The target is a DUF4422 domain-containing protein from Bacillota: MNIVLTKKQVEKLLEKAPVILPKKRNYYIETIKSHYTHSHYRKPLEVLRQVLKNDYPKYLSFFDDLMNKRSAHMFNMFIMKTPYFNEYCEFVFSVLSKVEKQIDISNYSVQEARVFGYLSELLMDTWINTKSDLSMDTLTNTNQVTYIECNWIQIGKRKLFKKALVFLKRKFLSNVGKDETHFSS

The starting design is a 66-residue minibinder: MKLRKWKFLVYRDEDYVIGEFVVLPNRTREEIADALAAGFLADGDFDDEEEAREAAEEFLEELEEN

Here is the predicted structure of the unmutated complex.
Amino acid sequence: MNIVLTKKQVEKLLEKAPVILPKKRNYYIETIKSHYTHSHYRKPLEVLRQVLKNDYPKYLSFFDDLMNKRSAHMFNMFIMKTPYFNEYCEFVFSVLSKVEKQIDISNYSVQEARVFGYLSELLMDTWINTKSDLSMDTLTNTNQVTYIECNWIQIGKRKLFKKALVFLKRKFLSNVGKDETHFSS
Amino acid sequence: MKLRKWKFLVYRDEDYVIGEFVVLPNRTREEIADALAAGFLADGDFDDEEEAREAAEEFLEELEEN
């Protein structure tokens, strides 16, 4: 498995599909909903679903389907042709901004204050599966793929920037005590 | 100067974007720059505090442009 993709390798992959994602994370013994509700506060997840139901109804069934699966693209990393990125970015920012207006995280633990990262992990497959379904409807009986999978560790040519992100997460956004189960209702 | 708490960090090419959704700490820009510079020095990425600080500032400028 390649750790670092060259520009030529990226361009080759993009000839096959407009979106390249890391391979799925597999939860094996529980659904994504079960994992989320056992690991994180429930309120932000409930609000996310309400935002999708009220303002993005065509995505709701794909979100609900995702929540019952045991694996998904959960790494928040991507390579996308620019029009696809613009659409994804607009979707994620619009949804999360609406959630942000409806929850108060001022008293959350350090780990749970990262909630928008946790919610964004649920939006990739919600969006890409909706996008793929619309493409299949339009292109009837073509085997046109919207995405392919490939793992990589490094973004672009700046190894130091990736190191900086990992360091900031470890220093400021991590609680060393992992696996805290937290429920609220 | 404040950084947004969550954003996409992207590397743009002519036709595509390599990106990652990131959550940023609720710290001032200066606090983040100080921590990055110290981390770069501790890891041996730079021998010189001023060079480490410049690298930290370059990273923050990139985040702010995205």

The binder's second strand pairs with the target's backbone from N76 to M80. Binder W6, F8 and F21 sit against a largely hydrophobic face that includes the target's F85, V92, F93, L96 and F116, while the binder's two helices flank the target helix running from L160 to F172. All structures and binding effects here are computed estimates that only experiment could confirm. Each variant mutates the incumbent, the best binder so far.

## Variant 1: N26E and E62N

Binder N26, in a loop, has no steady target contact, and E62, in helix 2, rests on target F161. The variant is a better predicted binder and becomes the incumbent. E26 makes no steady contact either, and N62 still meets F161. Elsewhere, binder K5, E64 and N66 pick up target F116, F85 and F93, while E58 loses its salt bridge to target R158. The benefit may be indirect and cannot be assigned to either mutation.

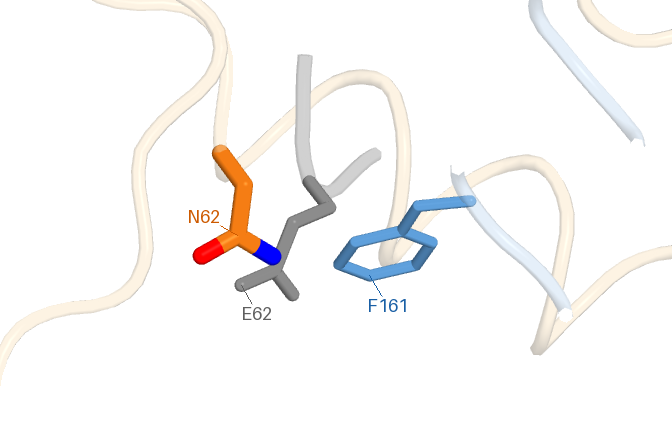
E62N beside target F161, with the old side chain gray, the new one orange and the target blue. These views use one predicted model apiece and draw its polar contacts as dashes; only those that persist from model to model count as bonds in the text.

## Variant 2: E31D and E58L

Binder E31, in helix 1, grazes target F172, and E58, in helix 2, leans on target F161. Predicted binding is essentially unchanged, so the incumbent stays. Both replacements keep those contacts, and a greasier side chain against F161 brings no evident gain.

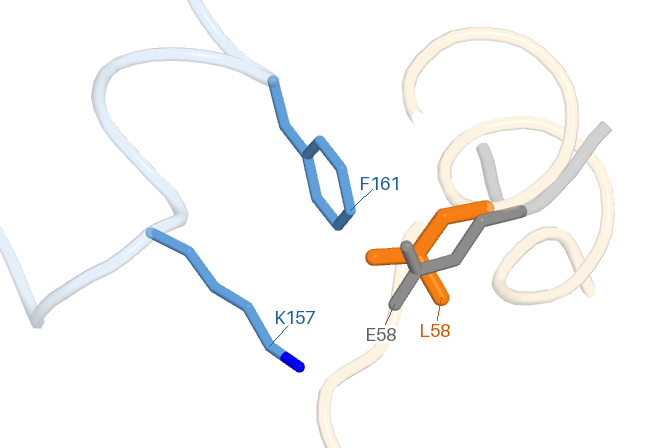
E58L with target K157 and F161.

## Variant 3: F21L and L36F

Binder F21, on strand 2, nestles among target N76, V92, L96, F116, G117 and S120. L36, in helix 1, touches target A164 and L168. The pair is predicted to weaken binding and is dropped. F36 keeps its partners, but L21 retains only N76 and S120, along with the backbone hydrogen bond. Leucine probably underfills the pocket, though F36 may share the blame.

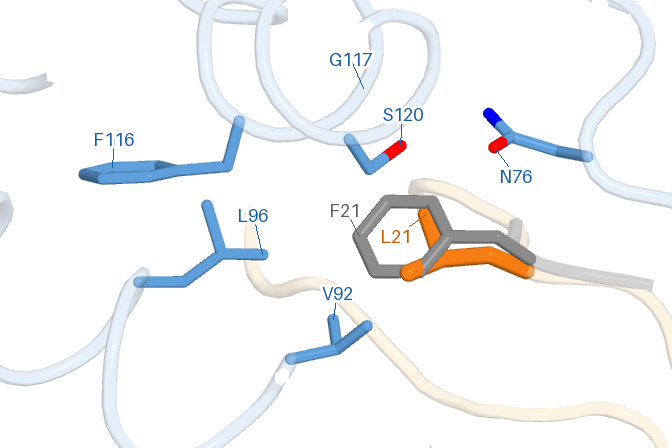
F21L among target N76, V92, L96, F116, G117 and S120.

## Variant 4: V10I and I32Q

Binder V10, on strand 1, contacts target F85, and I32, in helix 1, contacts target L168. By the model, this variant is less likely to bind, and it is set aside. I10 still reaches F85, but Q32 loses L168 and the binder shifts. A polar amide plausibly suits that leucine surface poorly.

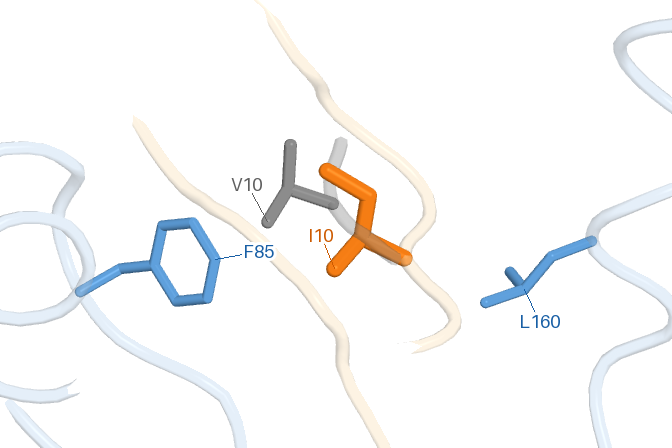
V10I with target F85 and L160.

## Variant 5: W6F and F40Y

Binder W6, on strand 1, lies against target F93, L96, S97 and F116. F40, in helix 1, meets target L160 and A164. Together the mutations are predicted to strengthen binding, and both are carried forward. F6 keeps the hydrophobic partners and releases S97, which now hydrogen-bonds to binder R4. Y40 touches target L160 and F167 and hydrogen-bonds to the L160 backbone. Either mutation could help, since each retains aromatic packing while a polar link forms nearby.

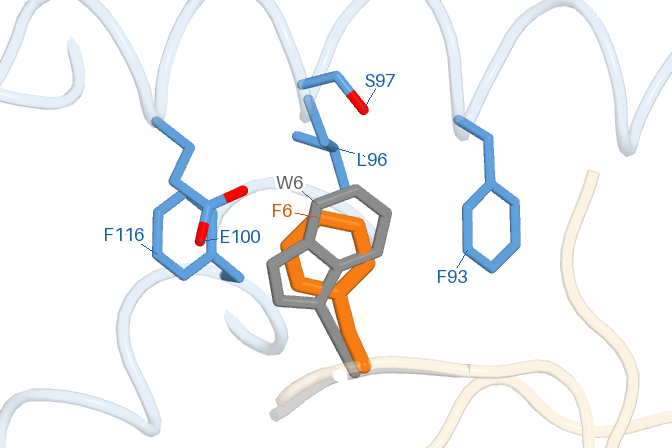
W6F with target F93, L96, S97, E100 and F116.

## Variant 6: G19I and F59I

Binder G19, on strand 2, pairs with the backbone of target F78. F59, in helix 2, covers target F161, A164, L165 and L168. The result is a far poorer predicted binder and is discarded. The model finds no reliable placement, leaving no contacts to inspect. A side chain at 19 may crowd the paired strands, and isoleucine may cover less than the ring at 59.

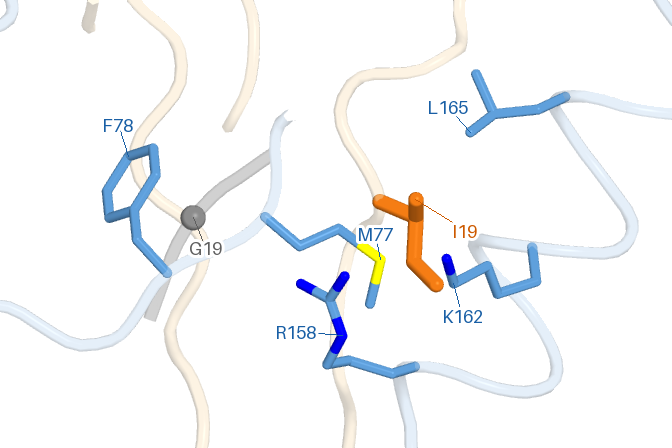
G19I, laid onto the earlier design's pose, with target M77, F78, R158, K162 and L165.

## Variant 7: F46Y and F59K

Binder F46, in a loop, touches target L160, while F59 covers the patch from target F161 to L168. Predicted binding weakens sharply, and the incumbent stands. Neither new residue holds a steady contact, and the binder moves. A charge facing that hydrophobic patch is a likely cause, although Y46 may contribute.

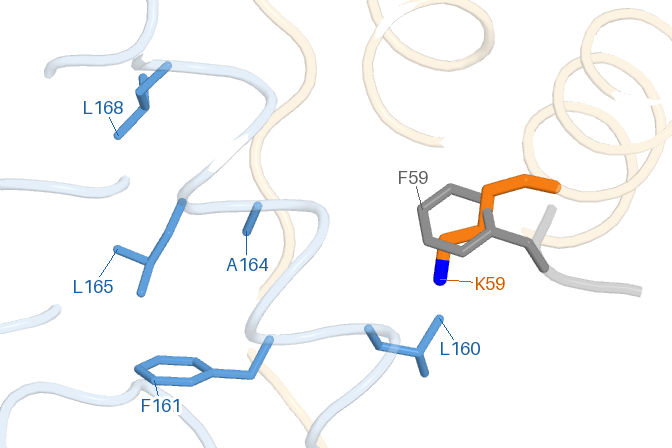
F59K with target L160, F161, A164, L165 and L168.

## Variant 8: V22M and D43W

Binder V22, on strand 2, touches target L165. D43, in helix 1, forms a salt bridge with target K163 and contacts F167. The model makes this variant much less likely to bind, so it is dropped. M22 loses its contact, and in a shifted pose W43 meets target L5, W152 and Q154, pairing with the backbone of I153 and I155. These new contacts apparently cannot replace the original arrangement.

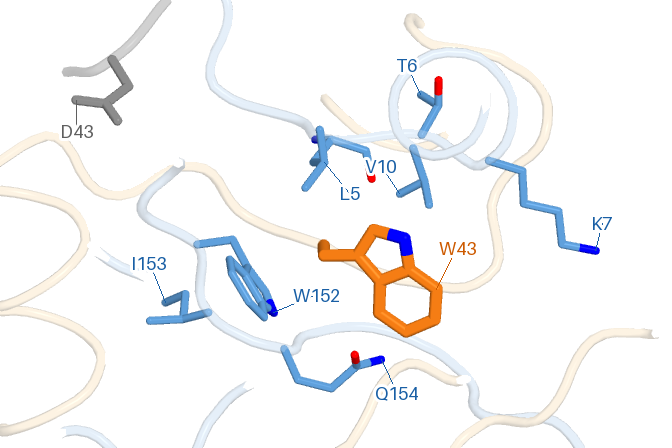
D43W, with the old binder laid onto the new pose, near target L5, T6, K7, V10, W152, I153 and Q154.

## Variant 9: V10I and G19D

Binder V10 rests on target F85, and G19 pairs with target F78. This combination is a much poorer predicted binder and is not kept. No dependable pose emerges. Because I10 preserved its contact in variant 4, suspicion falls mainly on aspartate, which would bring bulk and charge to the strand pairing.

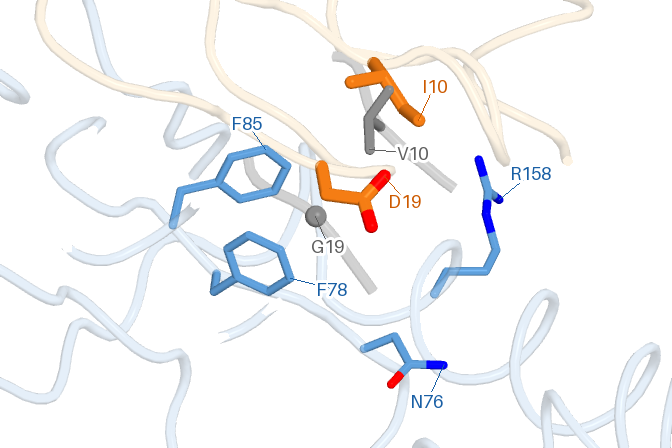
G19D and V10I with target N76, F78, F85 and R158.

## Variant 10: F6Q and L9Y

On strand 1, binder F6 contacts target F93, L96 and F116, and L9 contacts target F161. The mutations are predicted to weaken binding greatly, leaving the incumbent in place. The model cannot seat the binder with confidence. Glutamine may be too polar for the patch at 6, or tyrosine too large at 9.

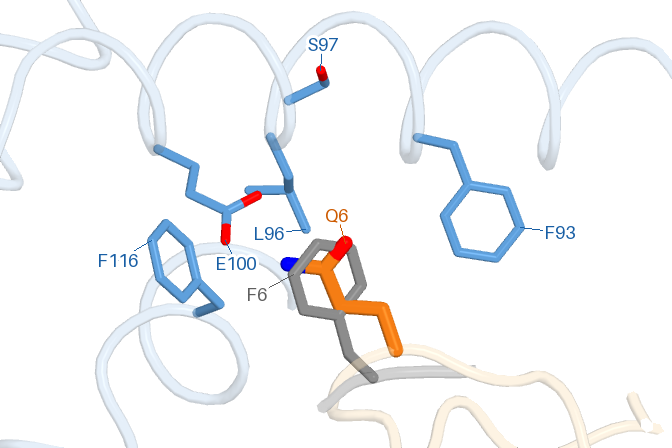
F6Q with target F93, L96, S97, E100 and F116.

## Variant 11: K5S and F21L

Binder K5, in a loop, forms a salt bridge with target E100 and touches F116. F21 occupies the pocket by target V92 and L96. The variant is far less likely to bind, by the model, and is discarded. S5 has no steady contact, L21 holds only target N76, and the pose changes. Losing the charge pair probably compounds the poor pocket filling seen in variant 3.

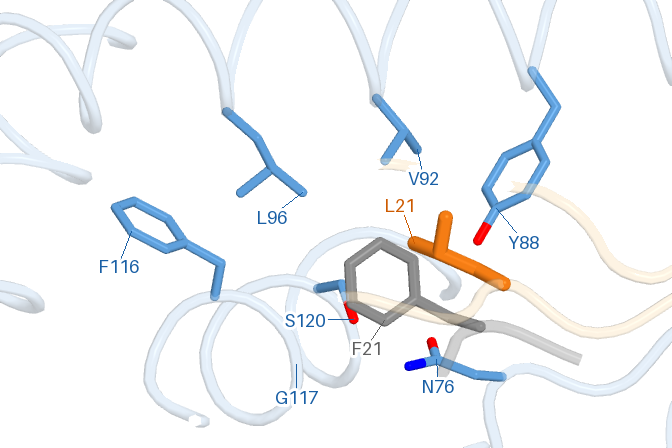
F21L with target N76, Y88, V92, L96, F116, G117 and S120.

## Variant 12: Y11E and L36I

Binder Y11, on strand 1, lacks a steady target contact, while L36 touches target A164, F167 and L168. This is a better predicted binder, and it takes over as incumbent. E11 brushes target I155, K157 and R158. I36 keeps A164 and L168, and neighboring A35 regains target K171. Glutamate may suit the positively charged loop, or isoleucine may seat the helix better; the variant does not separate the two.

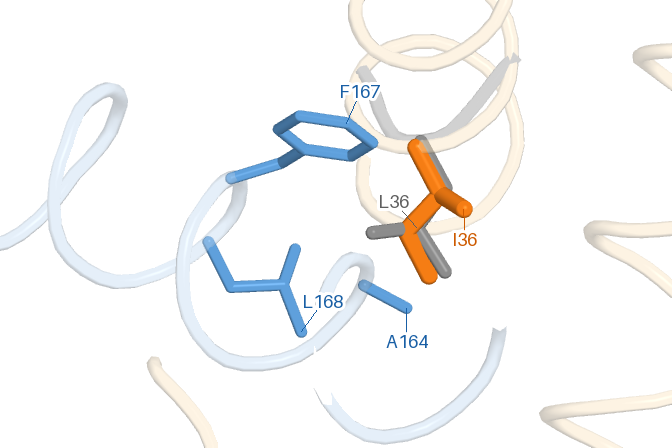
L36I with target A164, F167 and L168.

## Variant 13: R27K and I32L

Binder R27, in a loop, lies on target F172, and I32 on target L168. These conservative swaps are predicted to weaken binding and are not retained. Both contacts survive, and L32 also reaches F172, so the contacts do not explain the decline.

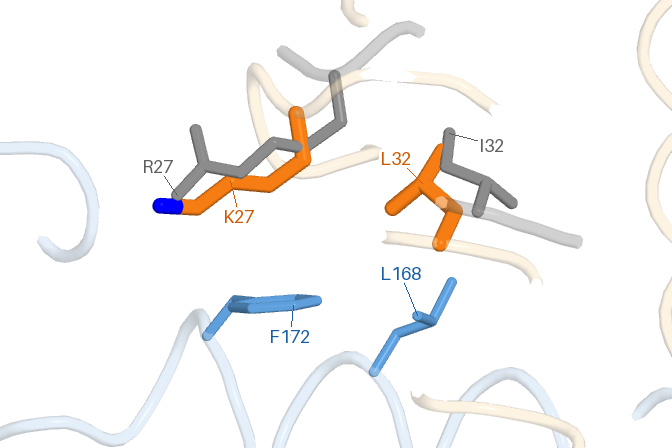
I32L and R27K with target L168 and F172.

## Variant 14: G19V and I36Y

Binder G19 pairs with target F78, and I36 meets target A164 and L168. Predicted binding is far weaker, so the incumbent remains. V19 keeps the backbone bond and touches target F78 and F85, but the binder shifts: Y36 moves to target R114, and binder F8 loses target Y88 and V92. Added bulk at either position may force the rearrangement.

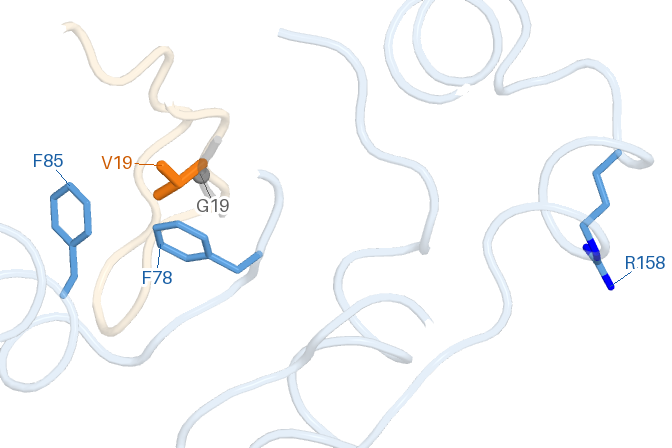
G19V with target F78, F85 and R158.

## Variant 15: I36F and D43L

Binder I36 sits on target A164 and L168, while D43 contacts target F167 and forms a salt bridge with K163. The pair gives a much poorer predicted binder and is dropped. F36 keeps its partners, but L43 only skims A164, and the shifted binder also loses the salt bridge from E20 to target K162. As in variant 8, removing the aspartate may loosen helix 1.

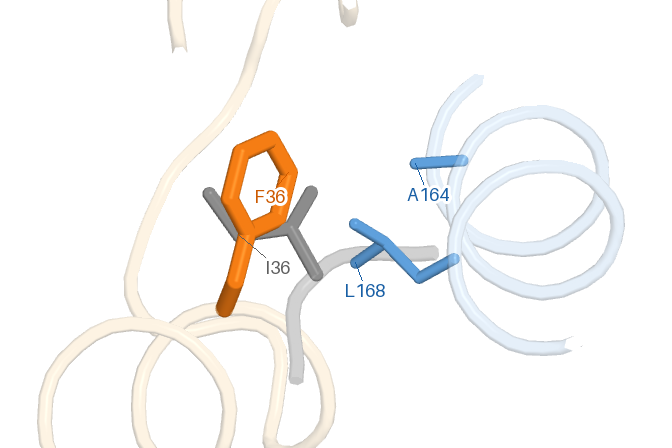
I36F, with the old binder laid onto the new pose, beside target A164 and L168.

## Variant 16: E11P and R27Y

Binder E11 grazes target I155, K157 and R158, and R27 rests on target F172. By the model, binding becomes far less likely, and the incumbent holds. No trustworthy pose is found. Proline lacks a backbone NH and may disrupt strand 1, though an effect of Y27 cannot be excluded.

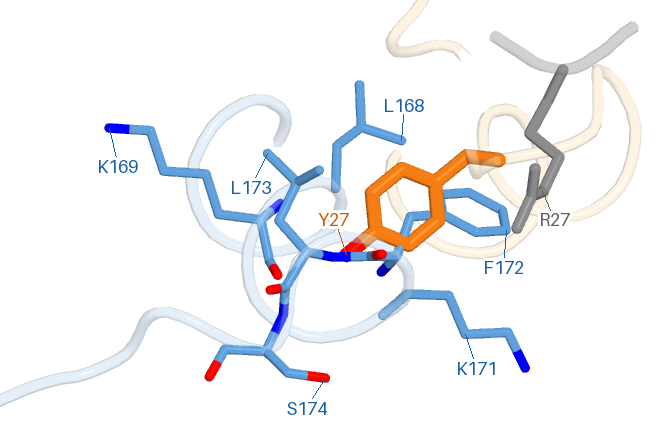
R27Y, laid onto the earlier design's pose, with target L168, K169, K171, F172, L173 and S174.

## The resulting design

The overall best is variant 12: MKLRKFKFLVERDEDYVIGEFVVLPERTREEIADAIAAGYLADGDFDDEEEAREAAEEFLENLEEN

It carries W6F, Y11E, N26E, L36I, F40Y and E62N. It is a far better predicted binder than the start, with a confidently modelled interface, although binder E26 lies near the like charge of target E100.

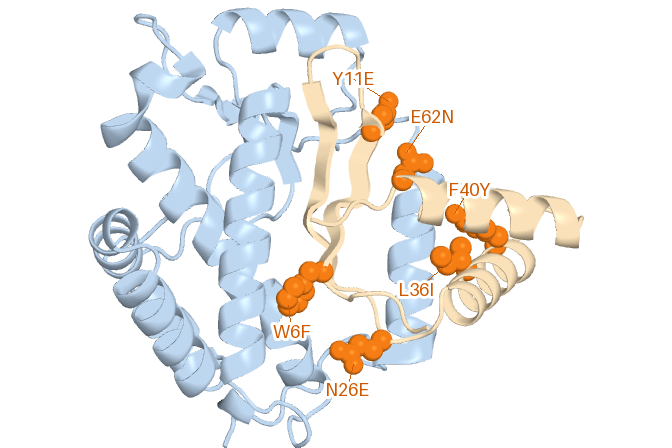
The whole final complex, with the target pale blue, the binder pale orange and side chains that differ from the start as orange spheres.

## What the target wants

Mutations came in pairs, so preferences at single positions are inferences. The predictions favor a binder strand paired with the target's N76, F78 and M80, with glycine at binder position 19. They favor phenylalanine at binder 6 and 21, against the target's L96 and its neighbors, while F8, never varied, covers the target's F78 and its helix from F85 to F93.

Along the target's L160 to F172 helix, the favored binder residues are phenylalanine at 59, isoleucine at 32 and 36, and tyrosine at 40. Around these hydrophobic contacts, charges should be complementary: binder K5 with target E100, binder E20 with target K162, and binder D43 and D45 with target K163.

The predictions argue against any of the tested side chains at binder 19, leucine at 21, aromatic rings at 36, polar replacements at 6, 32 or 59, proline in strand 1, and hydrophobic residues in place of the aspartate at 43.